Client: I have two sequences. The target is a DUF1858 domain-containing protein from Clostridia, possibly one domain of a longer chain.
Target sequence: MLIQSNMTLLSIVGEYPQTESVFREYDDVVGDCLLCKNLFDTVEFVSKEYPIDEEDLLCKLNEAVEKDVPQDF
Starting binder, a nanobody: QVQLQESGGGLVQAGGSLKLSCTASGLDSEVYAAGWFRQIARKKREFVASIRGDDGKTNYLDSVKGRFIISRDDAKNTLYLQMNSLKPEDTAVYYCAAAQMDPSGGKDSFTFYWGQGTQVTVSS

Co-folded model of the target and the binder:
């Protein structure tokens, strides 16, 4: 996996801008802007701080990185 | 419209130093975080260094720790990257980036900006 739990949200969004939309999916769960408040925090940290499943978040982030890969119907 | 402009790139011998600058214009809100990324030819863009706006905390790519120093001059809206002990593998286009948050908050108040890039070439 390209995206790991010890990476900061800044590093992830900075390297893979397409991941911004993934983080915004969690804004409702957080009740605020996740990226705005936790940019220098790791995926691991935010998964402990908020009701966010770490494995589910990592899965979605890595899938977003792979969106440029062609898929069959 | 926020614009970031890098300068200070060029050709340097291995072991040499360069200092990159990034000047921001058009910022209406507090810059929350700023950083440097680089793209080696035909490879993905990679994180190099960042500095947080609220407390000045820095973070570095492991391979540049101790050689690169990120700093900021808020009075000039300028971000710097001092690059020392340069190696040929540091050859890349270096990009300035900034994260901006409207102080009023909200979901759409966060924006991430990129500069145009400046070439750094380190010859052996």
């Amino acid at each position: 996996m390209l995206i790991q739990s010890n990476m900061t949200l800044l590093s992830i969004v900075g390297e893979y801008p397409q991941t911004e939309s993934v983080f915004r999916e969690y804004d409702d769960v957080v009740g605020d802007c996740l990226l705005c408040k936790n940019l220098f925090d790791t995926v691991e940290f935010v998964s402990k701080e908020y009701p966010i499943d770490e494995e589910d978040l990592l899965c979605k982030l890595n899938e977003a990185v792979e969106k440029d890969v062609p898929q069959d119907f | 419209q926020v614009q970031l402009q890098e300068s200070g790139g060029g050709l340097v011998q291995a072991g040499g130093s360069l200092k990159l600058s990034c000047t921001a214009s058009g910022l209406d809100s507090e810059v929350y975080a700023a950083g440097w990324f680089r793209q080696i030819a035909r490879k993905k863009r990679e994180f190099v260094a960042s500095i947080r706006g609220d407390d000045g905390k820095t973070n570095y790519l492991d391979s540049v720790k101790g050689r690169f120093i990120i700093s900021r001059d808020d009075a000039k809206n300028t971000l710097y990257l001092q690059m020392n002990s340069l190696k040929p593998e540091d050859t890349a286009v270096y990009y300035c980036a900034a994260a901006q948050m409207d102080p009023s908050g909200g979901k759409d108040s966060f924006t991430f900006y990129w500069g145009q890039g400046t070439q750094v070439t380190v010859s052996s």
Where on the target does the binder sit?

Consultant: On a site built from two helical stretches, L10 to R24 and L35 to K37, plus nearby loops that include T8, C33 and L39 to D41. It mixes greasy residues (L10, V13, L35, L39, F40) with charged ones (R24, K37, D41). In the starting model, the binder's F110 packs against L35, C36 and L39, its F112 against L10 and G14, and its A33, S50 and R52 against F40. Binder numbers simply count along the chain. Everything here, poses and binding effects alike, is computed; none of these proteins has been made or tested.

Client: Start with CDR3. Suppose someone swaps in F110→Q. Is that an upgrade for binding?

Consultant: No, a predicted downgrade, so F110 stays. The phenylalanine packs on the target's L35, C36 and L39, and its backbone hydrogen-bonds to R24. With Q110 the model settles on no reliable pose, so there are no new contacts to read. A likely reason is that polar glutamine suits this greasy patch poorly.

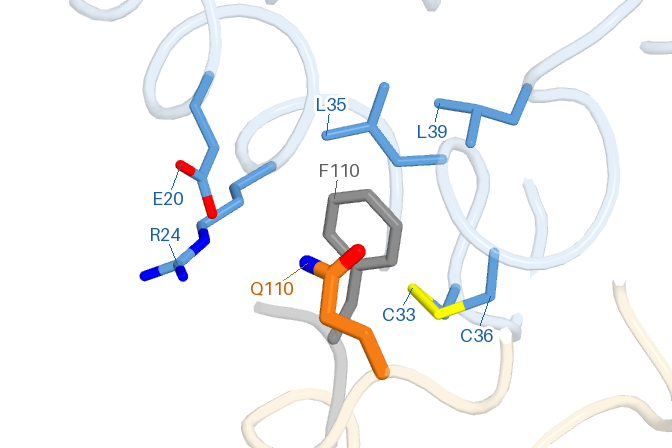
F110→Q in close-up, with the old side chain gray, the new one orange, and target residues including L35, C36 and L39 blue. Each close-up shows one of several predicted models, with close polar atoms joined by dashes; a bond that most other predictions lack is treated as absent in the text.

Client: In CDR2, if I introduce R52→Y, does binding go down?

Consultant: Yes, it is predicted to drop, and R52 is kept. The arginine lies against the target's F40. Tyrosine could in principle stack on that ring, but this mutant has no dependable predicted pose, so the contacts can't say why it falls short.

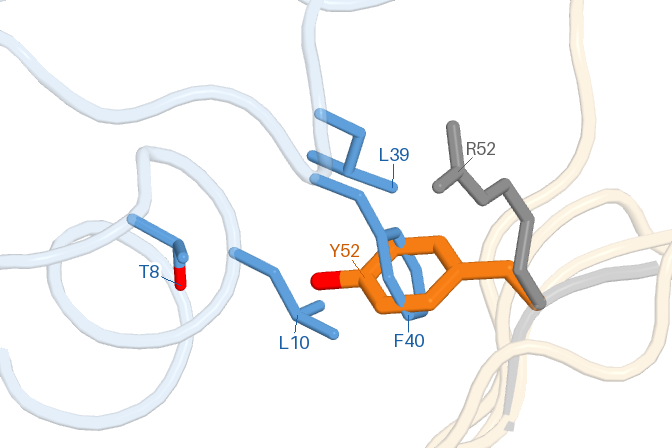
R52→Y, the variant laid onto the earlier design's pose, near target residues T8, L10, L39 and F40.

Client: Back in CDR3, is the G106→P mutant an improvement or a regression over the best design so far?

Consultant: Neither; it is predicted to perform on par, and G106 stays. The glycine only brushes C33 and C36, and P106 has no lasting contact. The whole pose shifts, though: the binder's F37 trades G14 for F40, F47 gains T8, and the contacts K44–Y16 and R52–F40 disappear. Those gains and losses may roughly cancel.

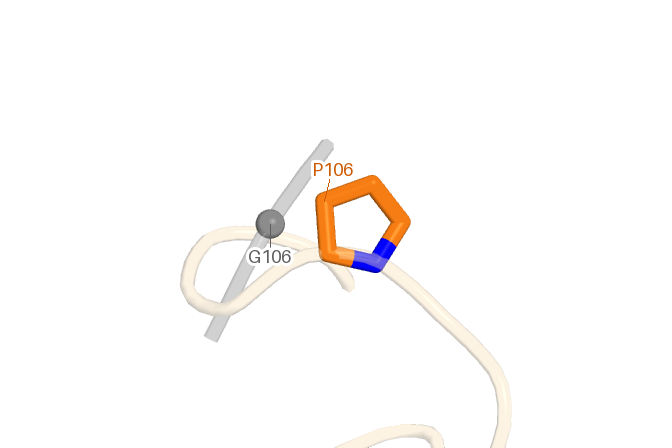
G106→P, the old binder laid onto the new pose; no target residue is close enough to be drawn.

Client: Suppose someone swaps in F112→M, also in CDR3. An upgrade?

Consultant: Yes, a predicted upgrade, and M112 is carried forward. F112 packs on the target's L10 and G14; M112 keeps L10 and lets go of G14. Methionine is still greasy enough for L10, but the contacts don't explain why fewer of them should score better.

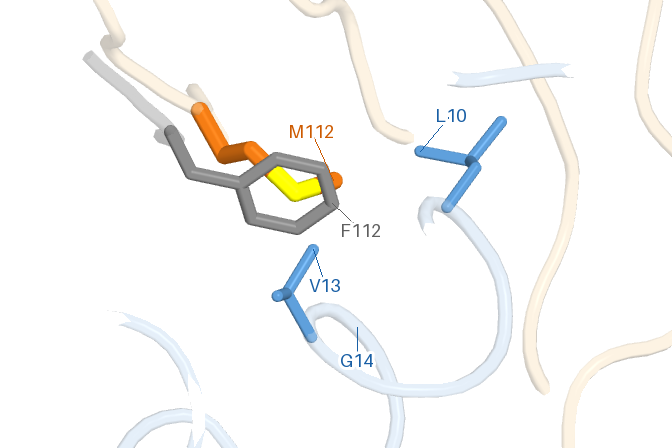
F112→M in close-up, beside target residues L10, V13 and G14.

Client: Now CDR1. If I introduce A33→I, does binding go down?

Consultant: No, it is predicted to go up, and by a large margin, so I33 joins M112 in the best design so far. Oddly, A33 packs on F40 while I33 has no steady contact of its own. The gains are next door: A34 now packs on L10 and F40, and F37 on L10, though M112 loses L10. Perhaps the bulkier isoleucine resettles its neighbours, but that is an inference.

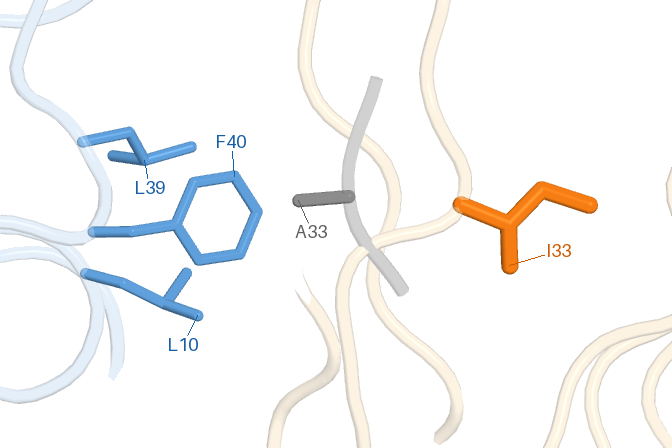
A33→I in close-up, with target residues L10, L39 and F40.

Client: Is K107→G in CDR3 an improvement or a regression?

Consultant: Neither; the prediction holds level, and K107 stays. The lysine makes a salt bridge with the target's D28 and packs on D27, D32 and C33. Glycine gives all that up, keeping only a backbone hydrogen bond to R24, while M101 swaps F40 for C36. The lysine's charge pairing probably adds little here, perhaps because it sits at the edge of the site.

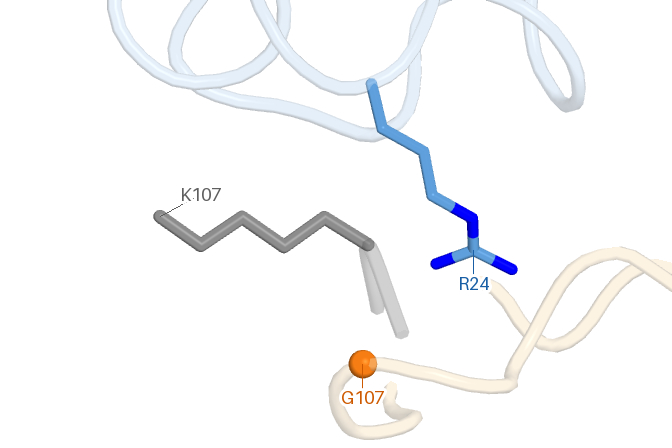
K107→G, the old binder laid onto the new pose, with target residue R24.

Client: Suppose someone swaps in N59→S in CDR2. An upgrade?

Consultant: No, more of a wash by the prediction, and N59 stays. Asparagine and serine both just graze the target's T8. Both are small and polar, which probably explains the small effect. K107 loses its packing on D32, with no visible cost.

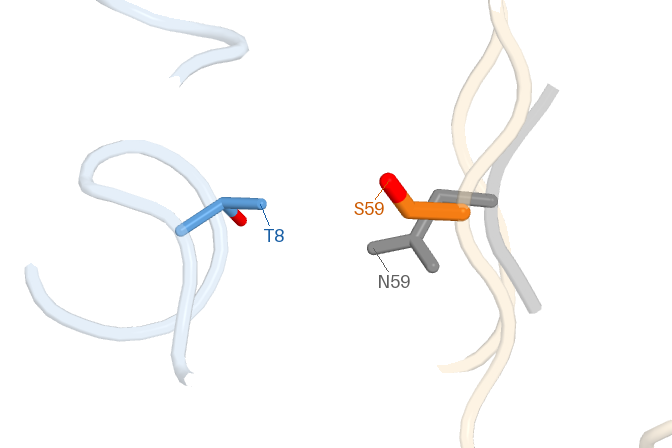
N59→S in close-up, with target residue T8.

Client: And if I introduce N59→Y, does binding go down?

Consultant: Yes, it is predicted to drop, and N59 stays again. On paper Y59 does more than asparagine, packing on both T8 and T42, and M101 gains C36. Against that, K107 loses D32 and M112 loses V13. The contacts don't clearly account for the result; they do show that added contact is no guarantee.

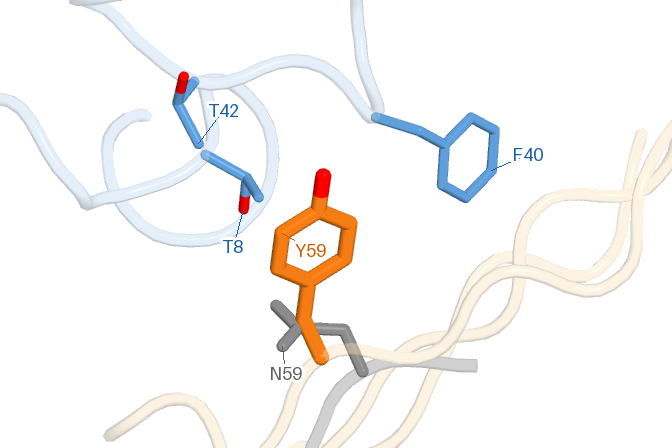
N59→Y in close-up, with target residues T8, F40 and T42.

Client: Take two CDR2 edits together, I51→L/R52→K. Improvement or regression?

Consultant: A large predicted regression, so neither is kept. L51 grazes F40 just as I51 does. The visible change is at 52: arginine packs on F40 and makes a salt bridge with D41, while K52 merely brushes K37, which carries the same positive charge. K107 also loses its contacts with D27, D28 and D32. Losing the F40 contact may matter, but the pair can't be separated.

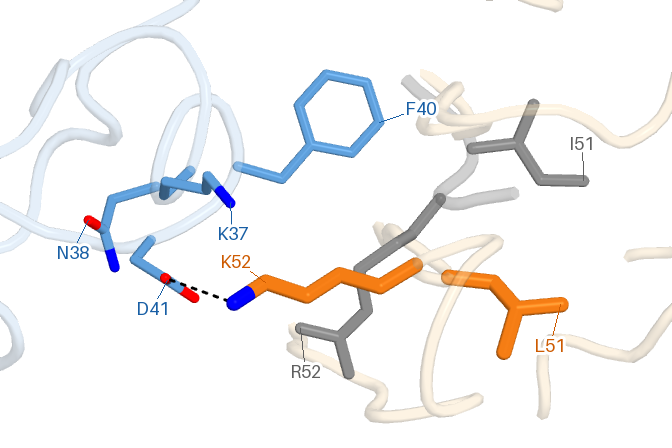
I51→L/R52→K in close-up, with target residues K37, N38, F40 and D41.

Client: Suppose someone swaps in D102→L in CDR3. An upgrade?

Consultant: No, a steep predicted downgrade, and D102 stays. The aspartate packs on the target's K37 and forms a salt bridge with it. L102 touches nothing steadily, and M101 loses L39 and F40 while gaining C36. The likely reason is charge: leucine can't pair with a lysine.

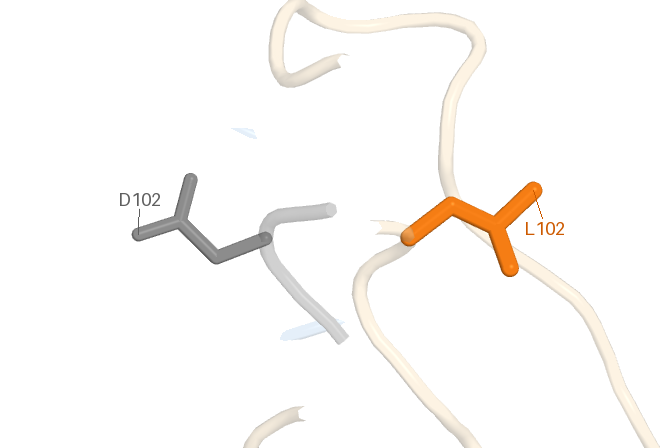
D102→L, the old binder laid onto the new pose; no target residue is close enough to be drawn.

Client: In CDR1, if I introduce A34→W, does binding go down?

Consultant: Yes, it is predicted to fall sharply, and A34 stays. The alanine nestles against L10 and F40. W34 leaves the model without a trustworthy pose, probably because so large a side chain doesn't fit where a tiny one sat.

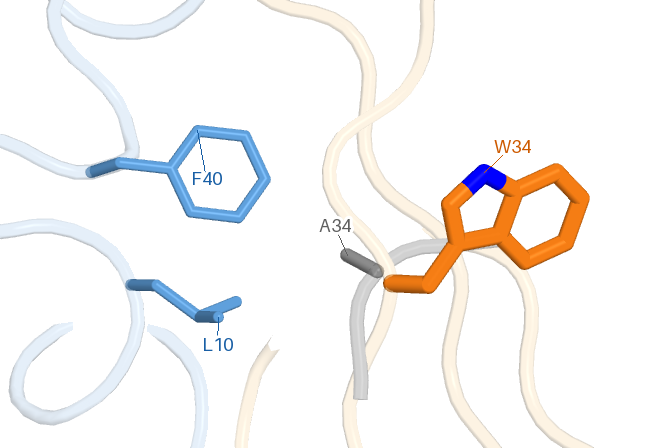
A34→W, the variant laid onto the earlier design's pose, with target residues L10 and F40.

Client: Is the double mutant M101→Y/K107→Y, both in CDR3, an improvement or a regression?

Consultant: A predicted regression, and both original residues stay. Y101 exchanges the methionine's packing on L39 and F40 for C36. Y107 loses the salt bridge with D28 but still packs on D27 and D28, with a backbone hydrogen bond to R24. Since K107→G alone holds level, losing the lysine is probably not the whole story; whether Y101 or Y107 does the harm stays open.

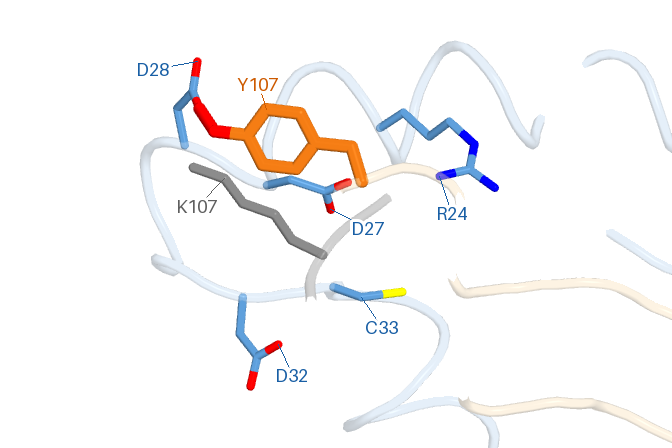
The K107→Y part of M101→Y/K107→Y, with target residues R24, D27, D28, D32 and C33.

Client: Suppose someone swaps in R52→K/M112→I, spanning CDR2 and CDR3. An upgrade?

Consultant: No, a large predicted downgrade, and nothing is kept. K52 gives up F40 and the salt bridge with D41 for a hydrogen bond to N38. I112 moves from V13 and G14 to L39. The pose shifts too, and A34 loses both L10 and F40. That broad rearrangement may be the cost, but neither edit can be blamed alone.

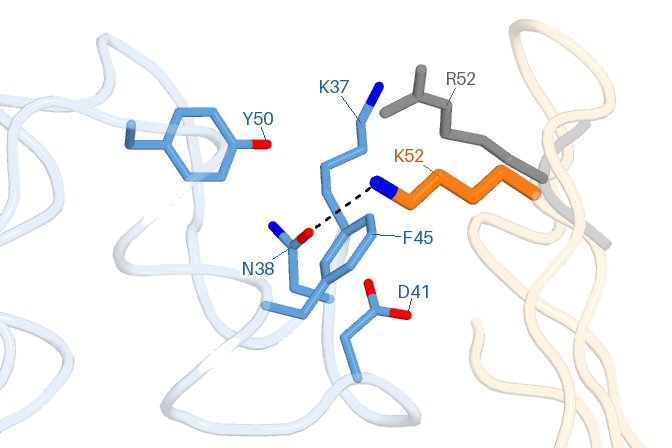
The R52→K part of R52→K/M112→I, the old binder laid onto the new pose, with target residues K37, N38, D41, F45 and Y50.

Client: If I introduce A34→V/N59→Q, in CDR1 and CDR2, does binding go down?

Consultant: No, it is predicted to go up, and both edits are carried forward. V34 keeps the alanine's packing on L10 and F40 with a slightly larger greasy side chain, which may fill that spot better. Q59 grazes F40 as well as T8. M101 gains C36, S109 gains C33 and M112 gains L10, while K107 loses D27, D28 and D32. The credit can't be divided between the two.

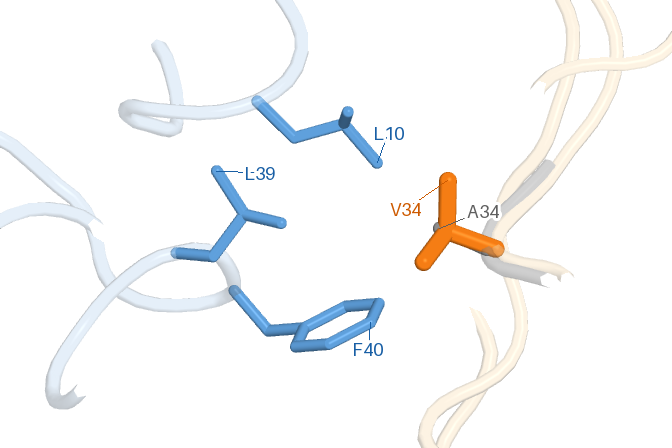
The A34→V part of A34→V/N59→Q, with target residues L10, L39 and F40.

Client: Is I51→L/A99→I, in CDR2 and CDR3, an improvement or a regression?

Consultant: A predicted regression, so neither edit is kept. L51 again only grazes F40. I99 packs on L39, which A99 barely reaches, but M101 loses both L39 and F40, and S109 loses C33. The larger isoleucine may be crowding M101 out, though the pairing leaves that unproven.

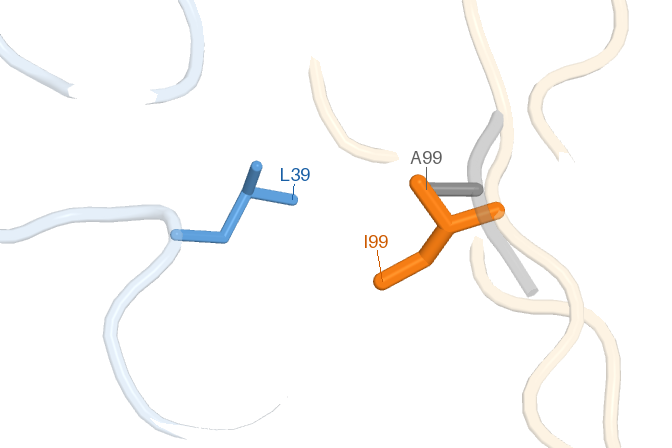
The A99→I part of I51→L/A99→I, with target residue L39.

Client: Suppose someone swaps in R52→D. An upgrade?

Consultant: No, more of a wash by the prediction, and R52 stays. In the best design so far the arginine packs on F40 without a salt bridge to D41, and D52 still packs on F40. Keeping that contact may be why the charge reversal costs so little, even with S109 losing C33.

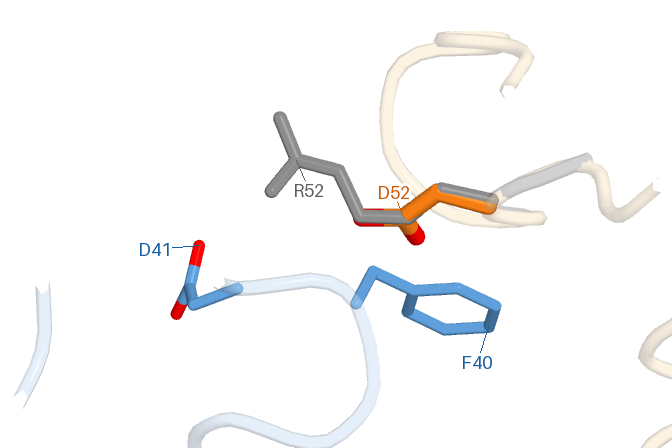
R52→D in close-up, with target residues F40 and D41.

Client: So which design finishes on top?

Consultant: The one carrying A33→I/A34→V/N59→Q/F112→M, predicted to be far better than the start, with a confident modelled interface.
Final sequence: QVQLQESGGGLVQAGGSLKLSCTASGLDSEVYIVGWFRQIARKKREFVASIRGDDGKTQYLDSVKGRFIISRDDAKNTLYLQMNSLKPEDTAVYYCAAAQMDPSGGKDSFTMYWGQGTQVTVSS

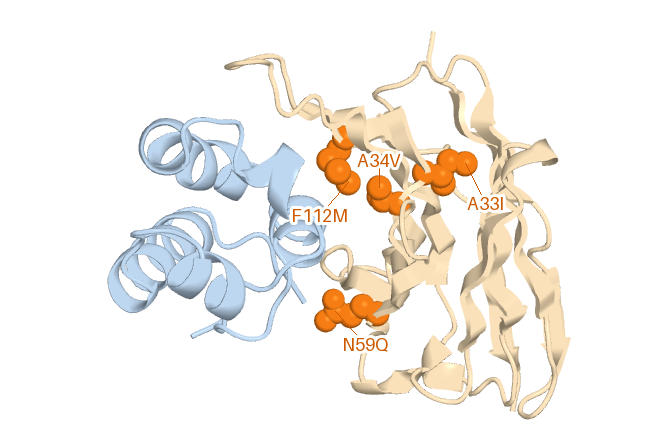
The whole final complex, target pale blue and binder pale orange, with the side chains that differ from the start as orange spheres.

Client: What does this target want from a binder, then?

Consultant: The predictions favor a greasy core. F110 should stay aromatic, here against V13, L35 and L39; glutamine fails there. Position 112 favors methionine against L10. Position 34 wants a small greasy side chain between L10 and F40: alanine works, valine comes with a gain shared with N59→Q, and tryptophan is to be avoided. Isoleucine at 33 helps strongly, seemingly through its neighbours.

Around that core, D102 is worth keeping as a negative partner for K37, although the final model doesn't list that contact. At 52, arginine and aspartate both hold F40; tyrosine does worse, and lysine appears only in losing pairs. M101, on C36, L39 and F40, is best left alone, since both its tyrosine swap and A99→I, which disturbs its contacts, come in losing pairs. Position 59 accepts small polar residues but not tyrosine, and 106 and 107 tolerate change, though tyrosine at 107 is in doubt.

The framework also contributes, with F37, R45, F47 and W114 all touching G14 or E15, but no edit tests them.